The target is an AsnC/Lrp ligand binding domain-containing transcription regulator from Nitrososphaerota.

Target sequence: MTHTAYVLISCVMGQEHAVLDKIKEIPQIKTALITFGEYDLVAKIQADSSQEMAHIISSQIRQIQKIRSTITLHVV

Starting nanobody, numbered sequentially along the chain: DVQLVESGGGLVHPGGSLRLSCAASGRTSSIESEGWFRQAPGKDREFVAAIIAEIGYPYYADSVQGRFTISRDNDKNSVYLQMNSLKPEDTAVYYCAAPSEDFTINSEDDFAYWGRGTQVTVSS

Computed backbone of the complex, before any changes:
């Protein structure tokens, strides 16, 4: 029923908070944190279907300016 | 309703090792991520390391990458920070922290629960 994924996000240097603010606007984001190291942000997504999950990632997250790359880790 | 208690701090020579522990109590089933911050005297608190419990993903500040290892024991609701190759610059009070489970549109803070801290001193 509930689909959960973590998206690891790499940002243009210095843009982490701007990207975080945009991420937080997405209703299905349950947790969003600035990290350090290889990736700059982690976002936890919960959605009602695989199709909704794919839409959030591709059409909302990846359309945010100043993201360099993402990797998605699906739970279960 | 989550309480975090740190232990394992102490005095160690440069190049030495320490293992910090953070025991969580209360509503620990709602803790999805835990981490470590540190604060040296007269400086701002800085991120050290964190782990996403659900997927076992650790992440580190650049200054400790390769020297520190964070891990979690799900059976004991405990998080550990193995600190190797310690330097005088690592001297600080180390705090265990967990994010708010209530992520809201008004929250700018990532971590809402904090322990009292444990002192780590790296000195000759």
């Amino acid at each position: 029923m509930t689909h959960t994924a973590y998206v690891l996000i790499s940002c243009v240097m210095g843009q982490e908070h701007a990207v975080l603010d945009k991420i937080k606007e997405i209703p299905q984001i349950k947790t969003a944190l600035i990290t350090f190291g290889e990736y700059d942000l982690v976002a936890k997504i919960q959605a009602d279907s695989s199709q909704e999950m794919a839409h959030i990632i591709s059409s909302q997250i990846r359309q945010i300016q100043k993201i360099r790359s993402t990797i998605t880790l699906h739970v279960v | 309703d989550v309480q975090l208690v740190e232990s394992g701090g102490g005095l160690v020579h440069p190049g030495g090792s320490l293992r910090l522990s953070c025991a969580a109590s209360g509503r620990t089933s709602s803790i999805e991520s835990e981490g470590w911050f540190r604060q040296a005297p007269g400086k701002d608190r800085e991120f050290v390391a964190a782990i996403i419990a659900e997927i076992g993903y650790p992440y580190y500040a650049d200054s400790v990458q390769g020297r520190f290892t964070i891990s979690r024991d799900n059976d004991k609701n405990s998080v550990y920070l193995q600190m190797n190759s310690l330097k005088p610059e690592d001297t600080a009070v180390y705090y265990c922290a967990a994010p708010s489970e209530d992520f809201t549109i008004n929250s700018e803070d990532d971590f809402a629960y904090w322990g009292r801290g444990t002192q780590v001193t790296v000195s000759s």

All structures and binding outcomes here are computed predictions, not measurements.

In the first step, the binder bearing Asp102→Ser + Phe103→Gly is predicted to perform like the starting design, which remains the incumbent. Position 102, in CDR3, makes no lasting contact either way. Phe103 rests against target Thr31 and Ala32, while glycine only grazes Thr31, so the ring seems dispensable here.

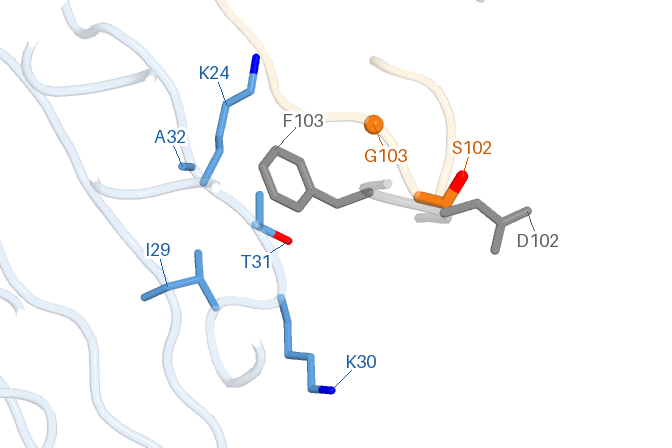
Phe103→Gly and Asp102→Ser near target Lys24, Thr31 and Ala32, with old side chains gray, new ones orange and target residues blue. Only one of the repeated predictions is pictured each time, with dashes for its possible hydrogen bonds; the text counts only contacts that most of the models share.

The Ser33→Val + Thr104→Asp variant should bind more tightly than the incumbent, and replaces it. Neither original residue engages the target steadily. Now Val33 in CDR1 meets target Leu33, and Asp104 in CDR3 forms a salt bridge with target Lys24. The pose shifts, bringing framework Phe37 against target Phe36. The hydrophobic contact and the charge pair are both plausible contributors.

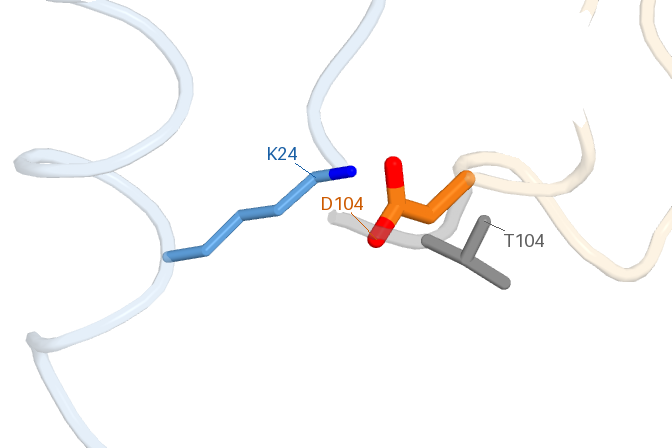
Thr104→Asp beside target Lys24, with the old binder overlaid on the new pose.

Tyr57→Ile + Ile105→Val + Asn106→Arg leaves the predicted hold on the target far looser, with no reliable binding geometry. Tyr57 in CDR2 had covered target Leu8 and Leu73, while CDR3 positions 105 and 106 had no stable contacts. This step alone cannot identify the cause.

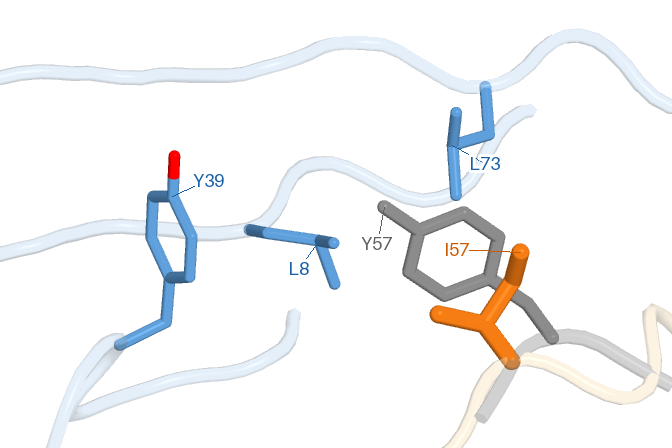
Tyr57→Ile with target Leu8, Tyr39 and Leu73.

The binder bearing Tyr59→Leu + Phe111→Tyr is predicted to fall far short of the incumbent and cannot be placed with confidence. Tyr59 in CDR2 had hydrogen-bonded to target Thr35 and touched Glu38 and Tyr39; leucine lacks its hydroxyl and reach. Phe111 in CDR3 had contacted target Leu33 and Phe36, where an added hydroxyl may be unwelcome.

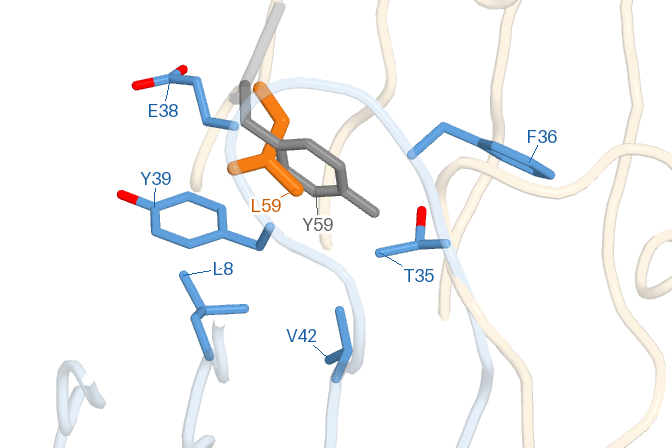
Tyr59→Leu overlaid on the earlier pose, near target Thr35, Glu38 and Tyr39.

The Tyr57→Ile + Asp102→Ser + Asn106→Arg variant should bind more tightly, and becomes the incumbent. Ile57 keeps target Leu8 but gives up Leu73. Positions 102 and 106 join the interface: Ser102 hydrogen-bonds to the backbone of target Ala32, and Arg106 lies against target Phe36. The pose shifts again, adding contacts from binder Ile52 to target Leu33 and Val42. Ile57 and Arg106 are thus acceptable in this combination.

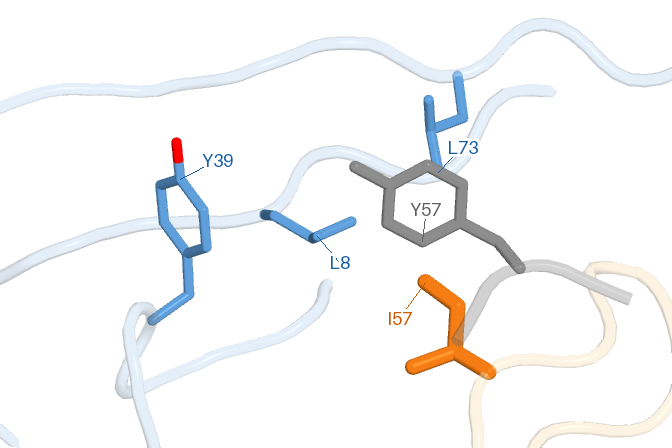
Tyr57→Ile beside target Leu8, Tyr39 and Leu73.

Ser102→Asp leaves the modelled hold looser. Aspartate keeps the hydrogen bond to target Ala32 and adds a salt bridge with Lys24, but binder Val33 and Ile52 both lose target Leu33. The charge pair apparently fails to repay that lost packing. This variant still docks, and differs from the third step's only by having Ile105 instead of valine, which implicates Val105 there.

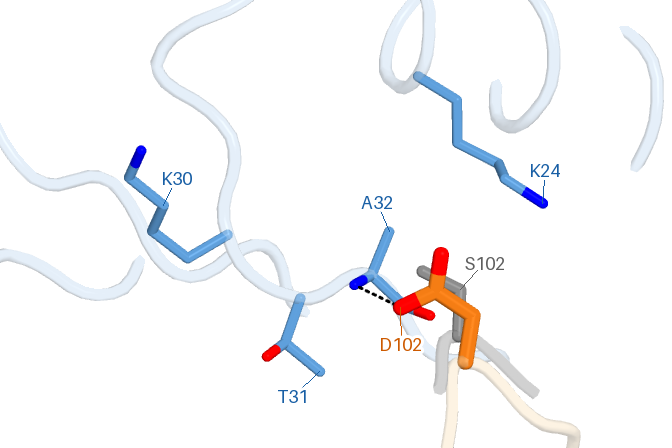
Ser102→Asp with target Lys24, Thr31 and Ala32.

The binder bearing Asp104→Ile is predicted to do far worse than the incumbent, with no dependable pose. By now Asp104 sits against target Ile34 and has no salt bridge. A hydrophobic replacement might seem suitable, so the contacts do not explain the result.

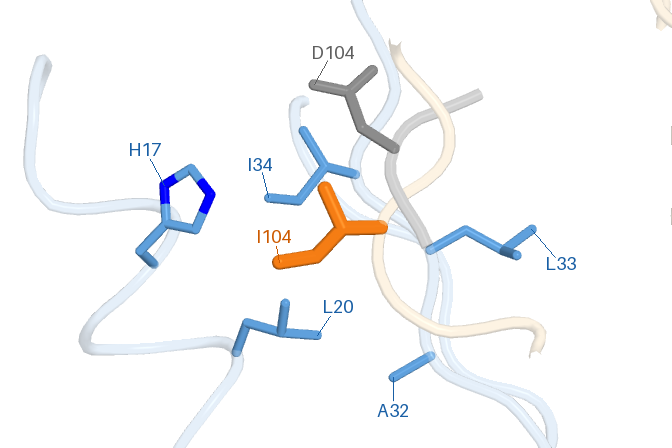
Asp104→Ile overlaid on the earlier pose, near target His17, Leu20 and Ile34.

The Tyr59→Ser + Phe103→Gly variant should bind far less tightly. Serine only brushes target Thr35 and Phe36, which Tyr59 had covered. Phe103 had touched target Leu33 and made backbone hydrogen bonds with Ala32 and Ile34; in the shifted pose, Gly103 makes none of these contacts. Binder Ile105 also loses target Phe36.

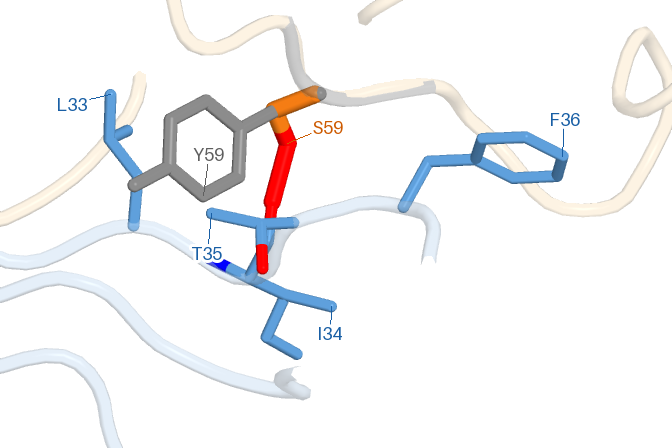
Tyr59→Ser near target Thr35 and Phe36, with the old binder overlaid on the new pose.

Asp104→Tyr makes the predicted hold much looser, and no trustworthy pose emerges. Like isoleucine, tyrosine puts a larger, uncharged side chain beside target Ile34. The site may favor small size, negative charge or both.

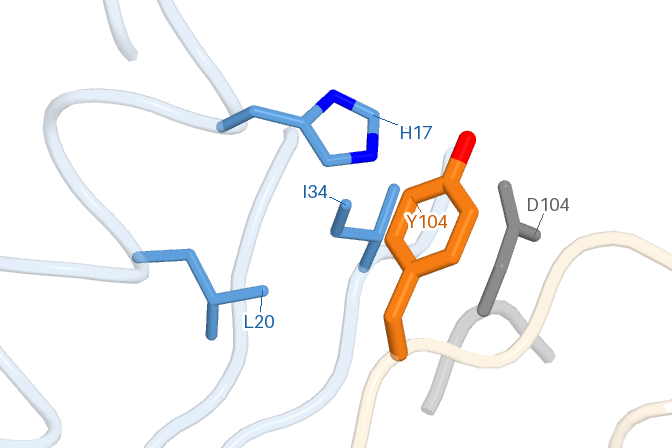
Asp104→Tyr overlaid on the earlier pose, near target His17, Leu20 and Ile34.

The binder bearing Ile52→Asp + Tyr59→Asn + Ser102→Glu is predicted to underperform badly, and its placement is uncertain. Ile52 in CDR2 had nestled among target Tyr6, Leu33 and Val42, a hydrophobic patch where burying a charge is likely costly. The Tyr59 ring over target Phe36 and the Ser102 hydroxyl near target Ala32 disappear too, so the blame cannot be divided.

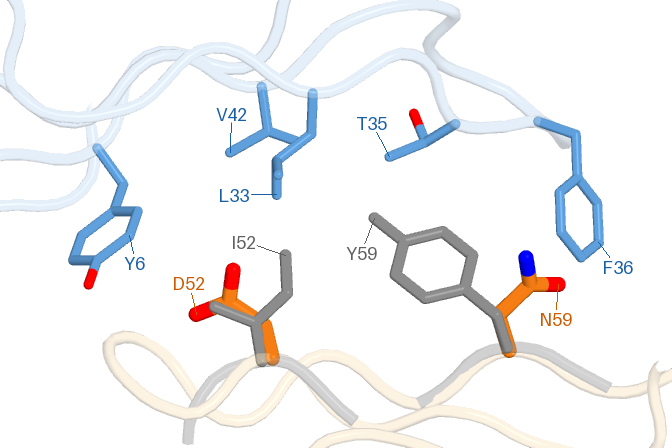
Tyr59→Asn and Ile52→Asp overlaid on the earlier pose, with target Tyr6, Leu33, Phe36 and Val42.

The Ile55→Trp variant should bind much less tightly, and yields no convincing complex. Ile55 in CDR2 leans on target Tyr6. Tryptophan is also hydrophobic, but its broad, rigid ring may not fit.

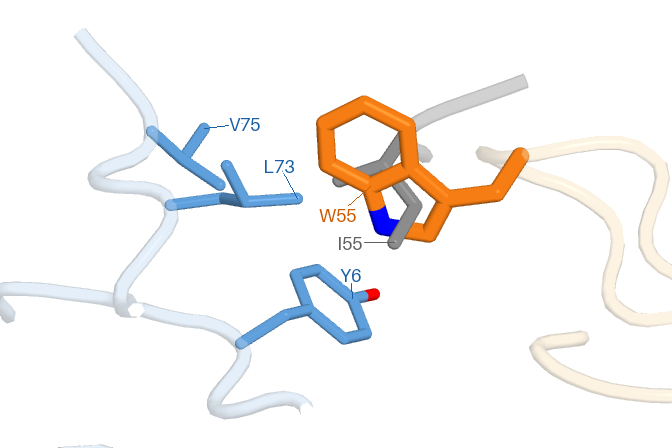
Ile55→Trp with target Tyr6, Leu73 and Val75.

Arg106→Ile leaves the computed hold far looser, with the pose unresolved. Arginine's long chain and flat, charged tip can lie along an aromatic ring such as target Phe36. Short, branched isoleucine probably cannot reproduce that contact.

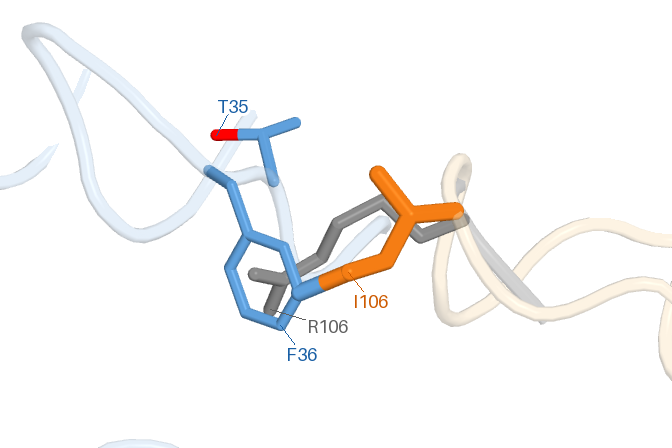
Arg106→Ile with target Thr35 and Phe36.

The binder bearing Phe103→Gly is predicted to outperform the incumbent, and takes its place. The ring's contact with target Leu33 goes, as does the Ser102 hydrogen bond, but the backbone bonds to target Ala32 and Ile34 persist and binder Ile55 gains target Leu73. Glycine may let CDR3 lie against the target strand with less strain. Since it helps alone, the large loss in the eighth step points to Tyr59→Ser.

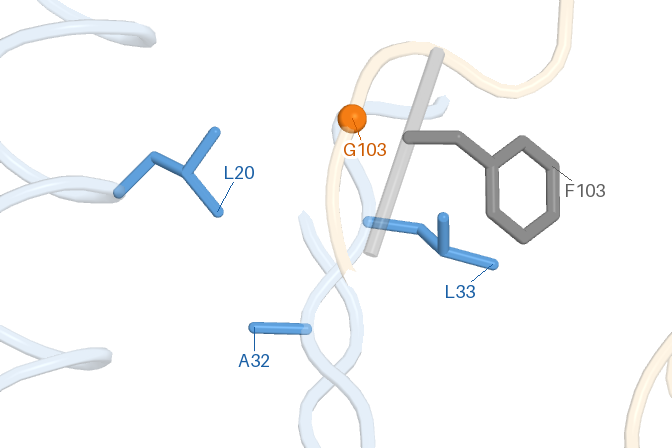
Phe103→Gly with target Leu20, Ala32 and Leu33.

The Pro99→Leu variant should bind more tightly, and is carried forward as the incumbent. Proline in CDR3 scarcely reaches target Leu33, whereas leucine sits against it. Binder Ile52 regains Leu33 while releasing target Tyr6, and Ser102 recovers its hydrogen bond to target Ala32. A fuller hydrophobic cluster around target Leu33 is the likely benefit.

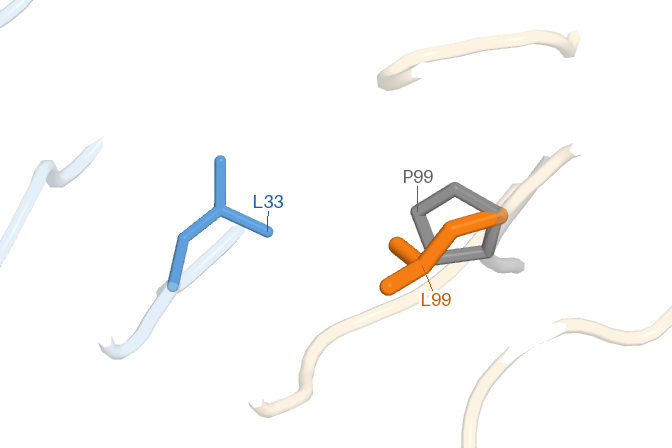
Pro99→Leu beside target Leu33.

Gly103→Met leaves the predicted hold far looser. The backbone hydrogen bond to target Ile34 survives, but the one to Ala32 breaks, and binder Ile105 loses target Leu33. A side chain here seems to disturb the close pairing of the backbones.

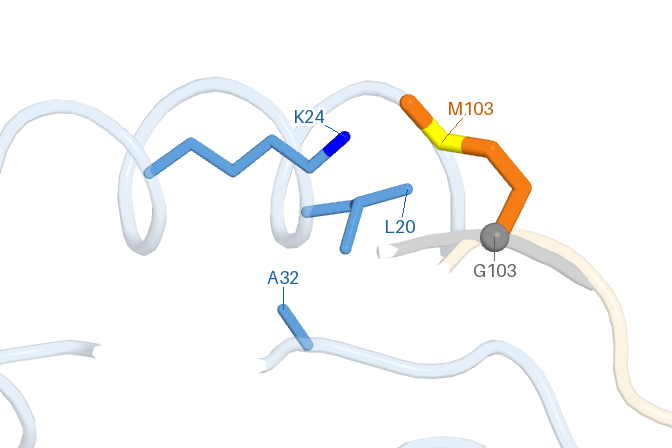
Gly103→Met with target Leu20, Lys24 and Ala32.

The binder bearing Gly103→Ile is predicted to trail the incumbent by a wide margin. Isoleucine reaches target Leu20, but the backbone bond to Ala32 again breaks, and binder Val33, Ile52 and Leu99 all lose target Leu33. The new contact apparently comes at the expense of the central cluster.

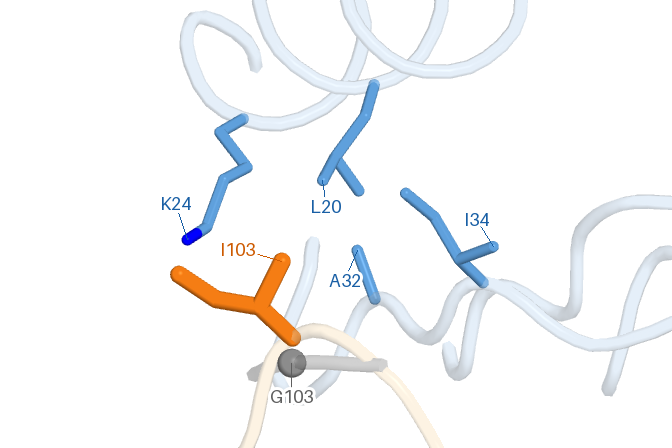
Gly103→Ile with target Leu20, Ala32 and Ile34.

The Glu32→Thr + Ser102→Met + Asp104→Tyr variant should bind far less tightly. Thr32 in CDR1 keeps the hydrogen bond to target Thr31 but forfeits glutamate's salt bridge with Lys44. Met102 touches target Lys24, Thr31 and Ala32 without serine's hydrogen bond. Tyr104 still meets target Ile34, though this mutation fared badly alone. Any of them could contribute.

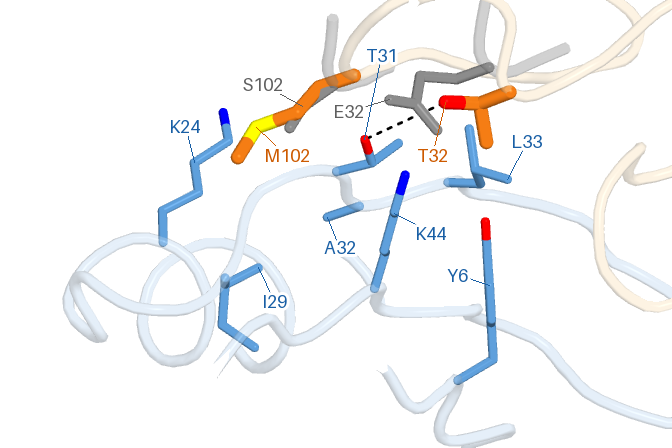
Ser102→Met and Glu32→Thr with target Lys24, Thr31, Ala32 and Lys44.

Glu54→Asp + Ser102→Arg + Ile105→Arg leaves the modelled hold much looser, without a credible pose. Glu54 in CDR2 had hydrogen-bonded to target Tyr6, touched Val75 and paired with Lys44, which shorter aspartate may struggle to reach. Arg102 brings positive charge near target Lys24. Ile105 had contacted target Leu33, Thr35 and Phe36, a largely hydrophobic spot ill suited to arginine. These effects are not separated.

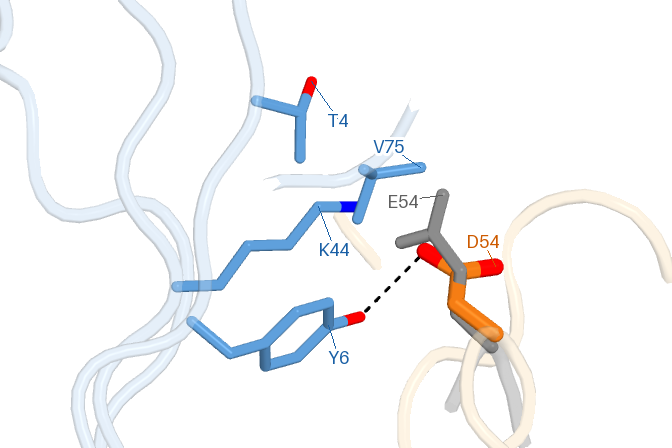
Glu54→Asp with target Tyr6, Lys44 and Val75.

The best design overall carries Ser33→Val + Tyr57→Ile + Pro99→Leu + Asp102→Ser + Phe103→Gly + Thr104→Asp + Asn106→Arg. It is predicted to bind far better than the start, with a confidently modelled interface.

Final sequence: DVQLVESGGGLVHPGGSLRLSCAASGRTSSIEVEGWFRQAPGKDREFVAAIIAEIGIPYYADSVQGRFTISRDNDKNSVYLQMNSLKPEDTAVYYCAALSESGDIRSEDDFAYWGRGTQVTVSS

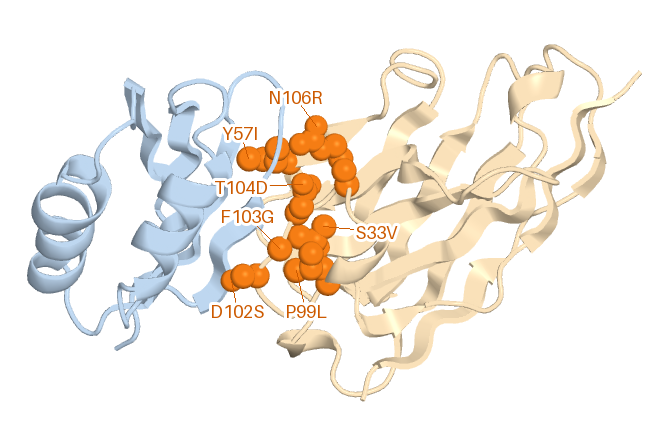
The final complex, with the target pale blue, the binder pale orange and side chains that differ from the start as orange spheres.

For this target, the predictions favor a CDR3 that pairs backbone to backbone with the strand at target Ala32 to Ile34. That pairing suits glycine at binder position 103, flanked by a small hydrogen-bonding serine at 102 and aspartate at 104, with Ile105 bonding to target Ile34 through its backbone.

They also favor aliphatic side chains around target Leu33, supplied by binder Val33, Ile52, Leu99 and Ile105. Target Phe36 is covered by the binder's aromatic Phe47 and Tyr59, together with Ile105 and the long Arg106. Binder Ile55 and Ile57 meet target Tyr6 and Leu8, while Glu32 and Glu54 pair with target Lys44, although neither glutamate is tested alone.

The predictions disfavor bulk at binder positions 103 and 104, tryptophan at 55, and shorter side chains at 59, 105 and 106. Charges in the hydrophobic cluster also look risky, though they appear only in combined mutations. An added salt bridge or contact is a poor trade when it costs the packing around target Leu33.